Client: What is the target, and where does the binder sit?

Consultant: It is an alpha/beta fold hydrolase from Enterobacteriaceae, possibly just one domain. An antibody Fv is modelled against its N-terminal strand, neighbouring strands and a connecting turn. Structures and outcomes are all computed, with nothing measured in a lab.

Client: The target sequence is: MNTIYERGASPFIPGFELRDVVLENGIMLRVAIGGSGAPLVMLHGHPQNHVTWRKVAPELAKYYTVILPDLRGYGDSSKPASDETHRPYSKRVMANDIVMLMNALQIQTFSFIGDG

The starting antibody is: VH: EVQLVESGPALVKPTQTLTLTCSFSGFSLSTSGVDISWIRQPPGKALEWLALIVVGKEKDYITYSSSLKTRLTISKDTSKSQVVLTMTNMDPVDTATYYCARRSVVGGIVWRGFGLWGRGTLVTVSS VL: QPVLTQPPSASGTPGQRVTISCSGSSSNIGKYLVSWYQQVPGTAPKLLIYGDNKRPSGVPDRFSGSKSATSASLAISGLQSEDEADYYCAADDDSGPLAYVFGGGTKLTVL

Backbone model:
């Protein structure tokens, strides 16, 4: 099971709450969440963090439950050490983090938008 | 009811390893998402957070006070409903009351305050 | 030195309102929720305030918390003799993941 920690209101994105989510694989993701409706996950690109969405997320939150994680290695999320293979930061590993995050939030289906 | 109880030696000699146990009832470590911290308080001084374990299905999430992390190990014993703290190379400055504590959960969300504390156990480090 | 700074003492008379300050930084109070604890000597701390300004069940509404920028404040209105205790602020800190720091404590005397 996963543990969701309250962190307080986002200082950067109006109407959004910050959460720290400890995943079943021992990674902690910082997440901003706002709005209501169908779940929409917005994934930042390198070298950004979730605040890159600050201008569009409040408008989308009128129609969606908008979920803005910091990916592993970025922002305030866990930063596991990389190795020679870079496997801890492969697209497959990072995608699995998002699946585990949605599981922790009890979301079975969602749409997503990627940057990068 | 849910309770936490610390146990361990009352007296430890300098350089020895301290082992403390946090026993709890009213919930199980086989339940994922259990958050247990160790916190100490030297006599007449401020509280100091030491370590955290969050029980996970695949892997526990463990973190330590940055200043003490080389001396600390936190682990769980699921069969005994216990969390164990080990602290190496004890020194007289480590004399303190040691508490285990759990963060408050409201509406399925963990808040940052510790709402449940054990009674504490005094550990004196003296030759 | 404690990461969060509190005055070492405070005092008031019964019925007065007393405030206890807690000064931190952008790496703790400016970023994370604040908690307050009451500790009667010889006992474990008791959570008074969590989430900056929320009270656990059983804590009277004469205890209130607030935060501005990197500082937090505990207010006790209608001061009672039983409020004589040590008070600690606390918050998460960027020194490590889910790391937690306490203030140095304030001894409140009820005159």

Consultant: Numbering is sequential along each chain. H: and L: mark heavy and light chain residues, and target residues have no prefix. Each round is compared with the template, the best design so far.

Client: What about methionine in place of L:Leu33 and glycine in place of L:Leu98?

Consultant: Predicted binding is greatly reduced. L:Leu33 in CDR-L1 rests against Glu6, Arg7 and Gly8, and L:Leu98 in CDR-L3 against Tyr5 and Met28. The variant has no reliable pose. Glycine removes a hydrophobic surface, but either substitution could be responsible.

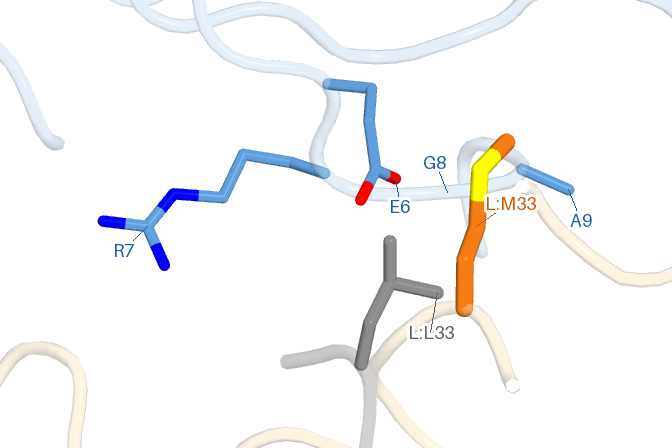
Methionine in place of L:Leu33 near Glu6, Arg7 and Gly8, with the old side chain gray, the new one orange and target residues blue. These views use one predicted model apiece and draw its polar contacts as dashes; the text goes by what most predictions agree on, which may be fewer bonds.

Client: Tyrosine in place of H:Gly33, and serine in place of H:Asp35?

Consultant: These CDR-H1 substitutions rank far worse, leaving no trustworthy placement. The glycine backbone hydrogen-bonds to Thr3, and the aspartate to Tyr5. A bulky ring may crowd that close approach, or serine may fall short.

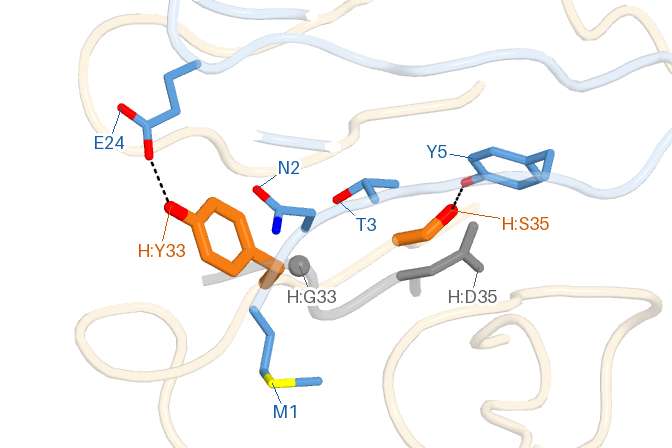
Tyrosine in place of H:Gly33 and serine in place of H:Asp35, near Thr3 and Tyr5.

Client: Glutamine in place of H:Gly56, and leucine in place of H:Ile109?

Consultant: This outperforms in silico and becomes the template. In CDR-H2, glycine makes no lasting contact, whereas glutamine hydrogen-bonds to the Val22 backbone and lies along Val22, Leu23 and Glu24. In CDR-H3, leucine keeps the Ile4 and Glu6 contacts and adds Arg19. Either gain could offset a lost hydrogen bond between H:Ser32 and Met1.

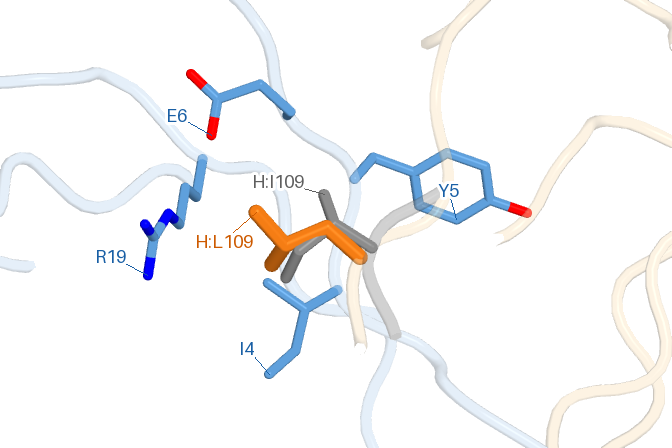
Leucine in place of H:Ile109, with Ile4, Glu6 and Arg19.

Client: Serine in place of H:Tyr61, and lysine in place of L:Leu98?

Consultant: The pair is expected to hurt badly, and the pose becomes uncertain. The CDR-H2 tyrosine covers Val22 and Met28, while the leucine meets Tyr5 and Met28. Polar replacements plausibly suit this hydrophobic patch poorly.

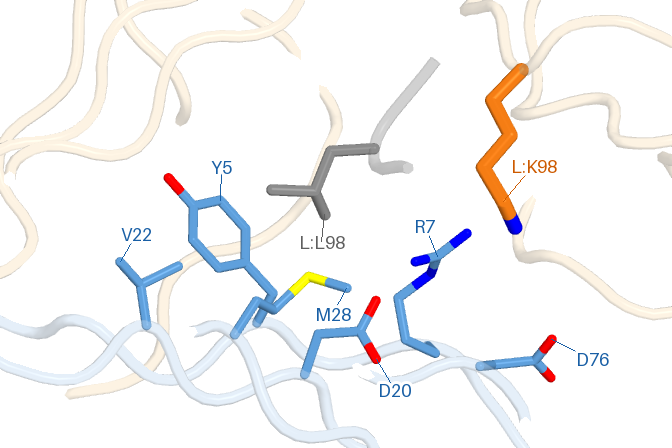
Lysine in place of L:Leu98, laid onto the template's pose near Tyr5 and Met28.

Client: Glycine in place of H:Asp35, and phenylalanine in place of H:Val110?

Consultant: It underperforms heavily in silico, with no dependable pose. H:Val110 pairs its backbone with Ile4 and Glu6, like a neighbouring strand, and touches Tyr5. A large ring might disturb that pairing, though glycine also removes the hydrogen bond to Tyr5.

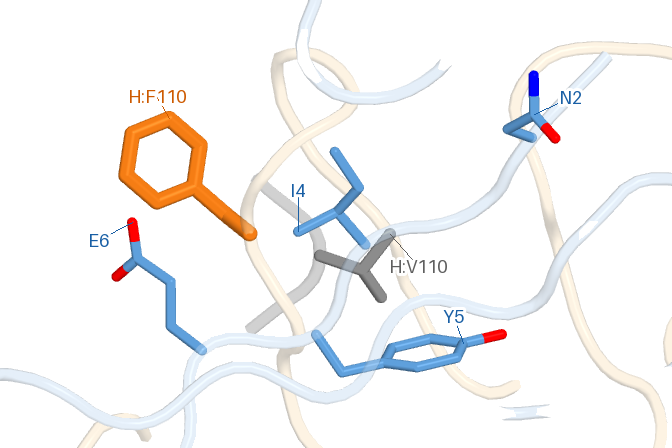
Phenylalanine in place of H:Val110, beside Ile4, Tyr5 and Glu6.

Client: Isoleucine in place of H:Glu58, and phenylalanine in place of H:Arg103?

Consultant: Predicted binding is improved, so both carry forward. Isoleucine keeps the backbone hydrogen bond to Glu24 and the contacts with Glu24 and Asn25. In CDR-H3, arginine only grazes Tyr5 and phenylalanine finds no stable partner, while H:Asp35 loses its bond to Tyr5. Removing a negative charge beside Glu24 may help, but no new contact explains the gain.

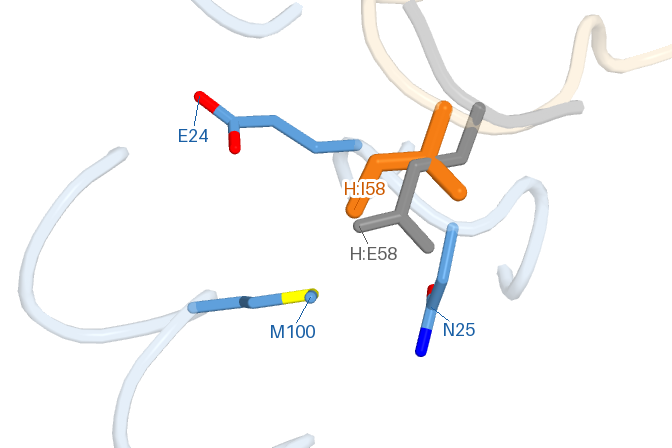
Isoleucine in place of H:Glu58, next to Glu24 and Asn25.

Client: Tyrosine in place of H:Arg112, and isoleucine in place of L:Leu98?

Consultant: That ranks far worse. Both original residues lean on Tyr5, the arginine despite a nearby positive Arg7. The antibody now sits differently, with tyrosine against Arg92, Ala95 and Asn96, and isoleucine against Tyr89. Altered packing around Tyr5 may destabilize the original pose.

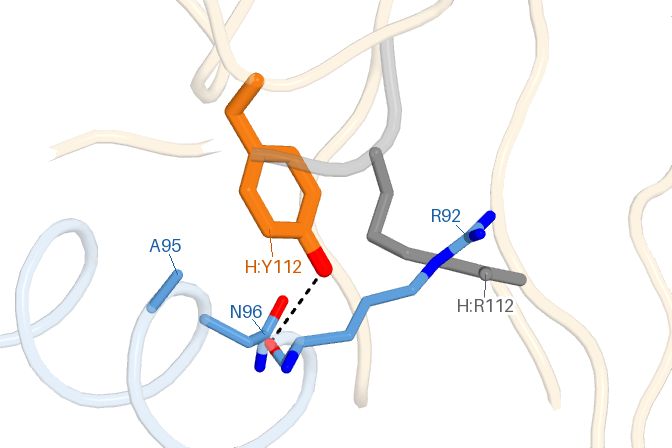
Tyrosine in place of H:Arg112 near Arg92, Ala95 and Asn96, with the old binder laid onto the new pose.

Client: Valine in place of both H:Leu52 and H:Leu109?

Consultant: This is predicted to be neutral, and the template stays. Position 52 in CDR-H2 gives up only a faint touch on Tyr5. The shorter side chain at 109 keeps Ile4 but loses Glu6 and Arg19. New contacts elsewhere, including a hydrogen bond from L:Tyr32 to Arg30, may compensate.

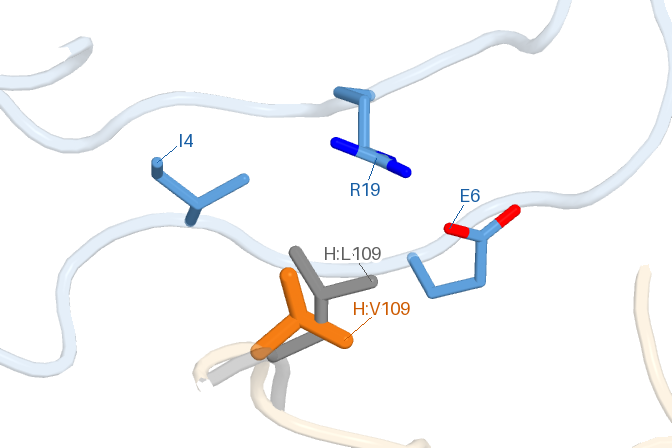
Valine in place of H:Leu109, with Ile4, Glu6 and Arg19.

Client: Glutamate in place of H:Lys59, and asparagine in place of L:Asp92?

Consultant: Predicted binding falls sharply. Glutamate preserves the CDR-H2 backbone bonds to Glu24 and Gly26 but brings negative charge toward Glu24. Asparagine in CDR-L3 still touches Arg7 but cannot keep the salt bridge, and H:Leu109 loses its contacts too. Either charge change could be at fault.

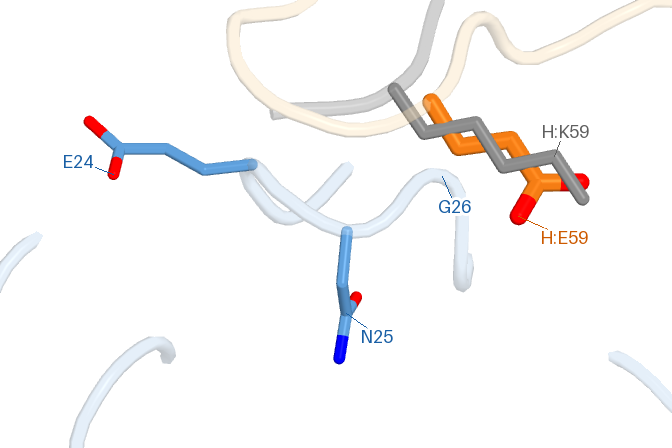
Glutamate in place of H:Lys59, beside Glu24, Asn25 and Gly26.

Client: Alanine in place of H:Lys57, and serine in place of H:Tyr61?

Consultant: The ranking is about the same, so neither is kept. Alanine touches Glu24 as lysine does, and serine trades Val22 and Met28 for Gly26. The ring looks dispensable here, which suggests that lysine in place of L:Leu98 drove the earlier drop, although the template has changed since.

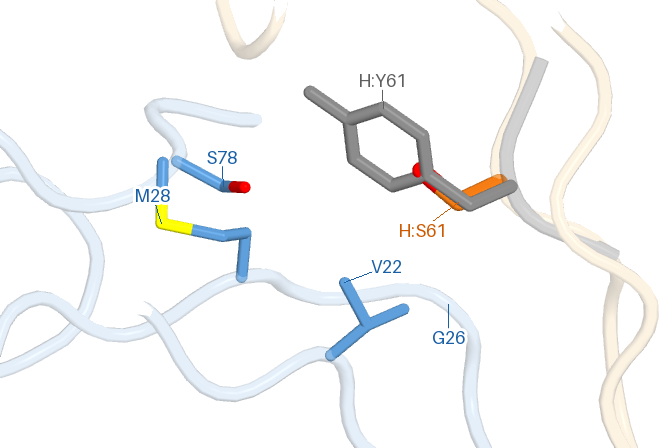
Serine in place of H:Tyr61, near Val22, Gly26 and Met28.

Client: Phenylalanine in place of H:Lys57, and glutamate in place of H:Leu109?

Consultant: This round is predicted to be deleterious. Phenylalanine retains the Glu24 contact. Glutamate still meets Ile4 and forms a salt bridge with Arg19, but sits close to the negative Glu6. That repulsion may outweigh the bridge, though the ring could also contribute.

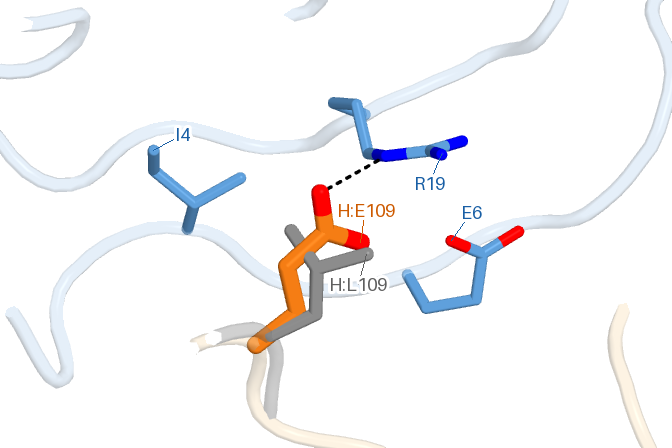
Glutamate in place of H:Leu109, with Ile4, Glu6 and Arg19.

Client: Phenylalanine in place of H:Tyr61, and arginine in place of L:Leu33?

Consultant: Predicted binding is essentially unchanged, and the template stands. Phenylalanine keeps Val22 and Met28 and adds Gly26, so the hydroxyl seems unnecessary. Arginine gains a salt bridge to Glu6 but loses Arg7, and L:Leu98 slips off Tyr5. These shifts may cancel.

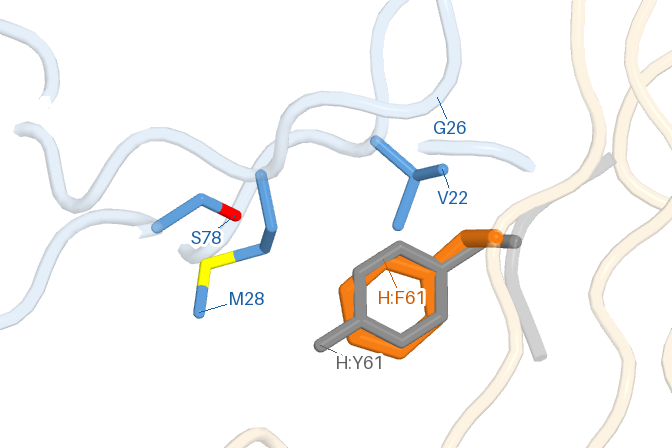
Phenylalanine in place of H:Tyr61, near Val22, Gly26 and Met28.

Client: Tyrosine in place of H:Arg112, and proline in place of L:Leu33?

Consultant: The variant ranks much worse and has no credible pose. Arginine's contact with Tyr5 and leucine's with Glu6 and Arg7 are both at stake. Tyrosine at 112 now features in two steep drops, but proline could also distort CDR-L1.

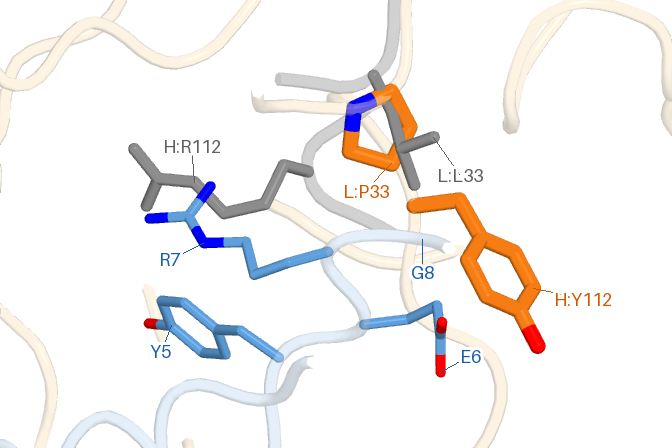
Proline in place of L:Leu33 and tyrosine in place of H:Arg112, laid onto the template's pose near Tyr5, Glu6 and Arg7.

Client: Asparagine in place of H:Asp35, and leucine in place of L:Ala99?

Consultant: These are expected to help, and both are kept. Asparagine just brushes Tyr5, where aspartate no longer makes steady contact. Position 99 in CDR-L3 stays clear of the target before and after. H:Gln56 gains a hydrogen bond to the Leu23 backbone while L:Leu98 leaves Tyr5, so the benefit may be indirect.

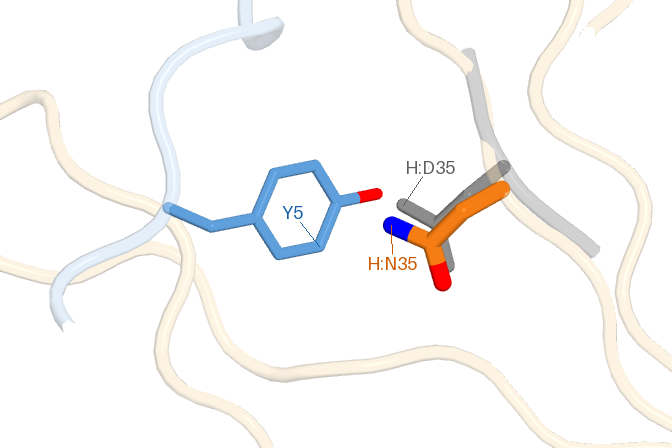
Asparagine in place of H:Asp35, beside Tyr5.

Client: Which design is best overall?

Consultant: This latest template, which ranks far above the start and has a confidently predicted interface. It carries H:Asn35, H:Gln56, H:Ile58, H:Phe103, H:Leu109 and L:Leu99.

Its sequence is: VH: EVQLVESGPALVKPTQTLTLTCSFSGFSLSTSGVNISWIRQPPGKALEWLALIVVQKIKDYITYSSSLKTRLTISKDTSKSQVVLTMTNMDPVDTATYYCARFSVVGGLVWRGFGLWGRGTLVTVSS VL: QPVLTQPPSASGTPGQRVTISCSGSSSNIGKYLVSWYQQVPGTAPKLLIYGDNKRPSGVPDRFSGSKSATSASLAISGLQSEDEADYYCAADDDSGPLLYVFGGGTKLTVL

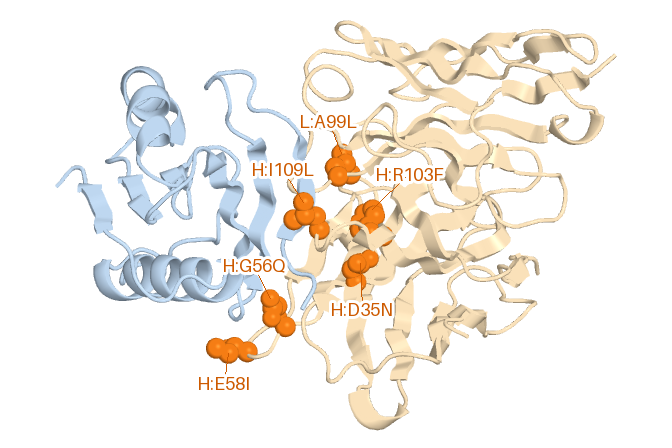
The final complex, with the target pale blue, the binder pale orange and side chains that differ from the start as orange spheres.

Client: What does this target want from a binder?

Consultant: The predictions favor backbone pairing at two places: H:Val110 with Ile4 and Glu6, and H:Ile58 and H:Lys59 with the Glu24 to Gly26 turn. Around these, they favor glutamine at H:56 to reach exposed backbone, an aliphatic residue at H:109, arginine at H:112 against Tyr5, aspartate at L:92 facing Arg7 and leucine at L:98. H:61 tolerates small or aromatic residues, and H:57 accepts alanine.

They disfavor negative charge near Glu6 or Glu24, large rings at H:33, H:110 or H:112, and proline at L:33. Because every substitution comes paired with another, each preference remains an inference.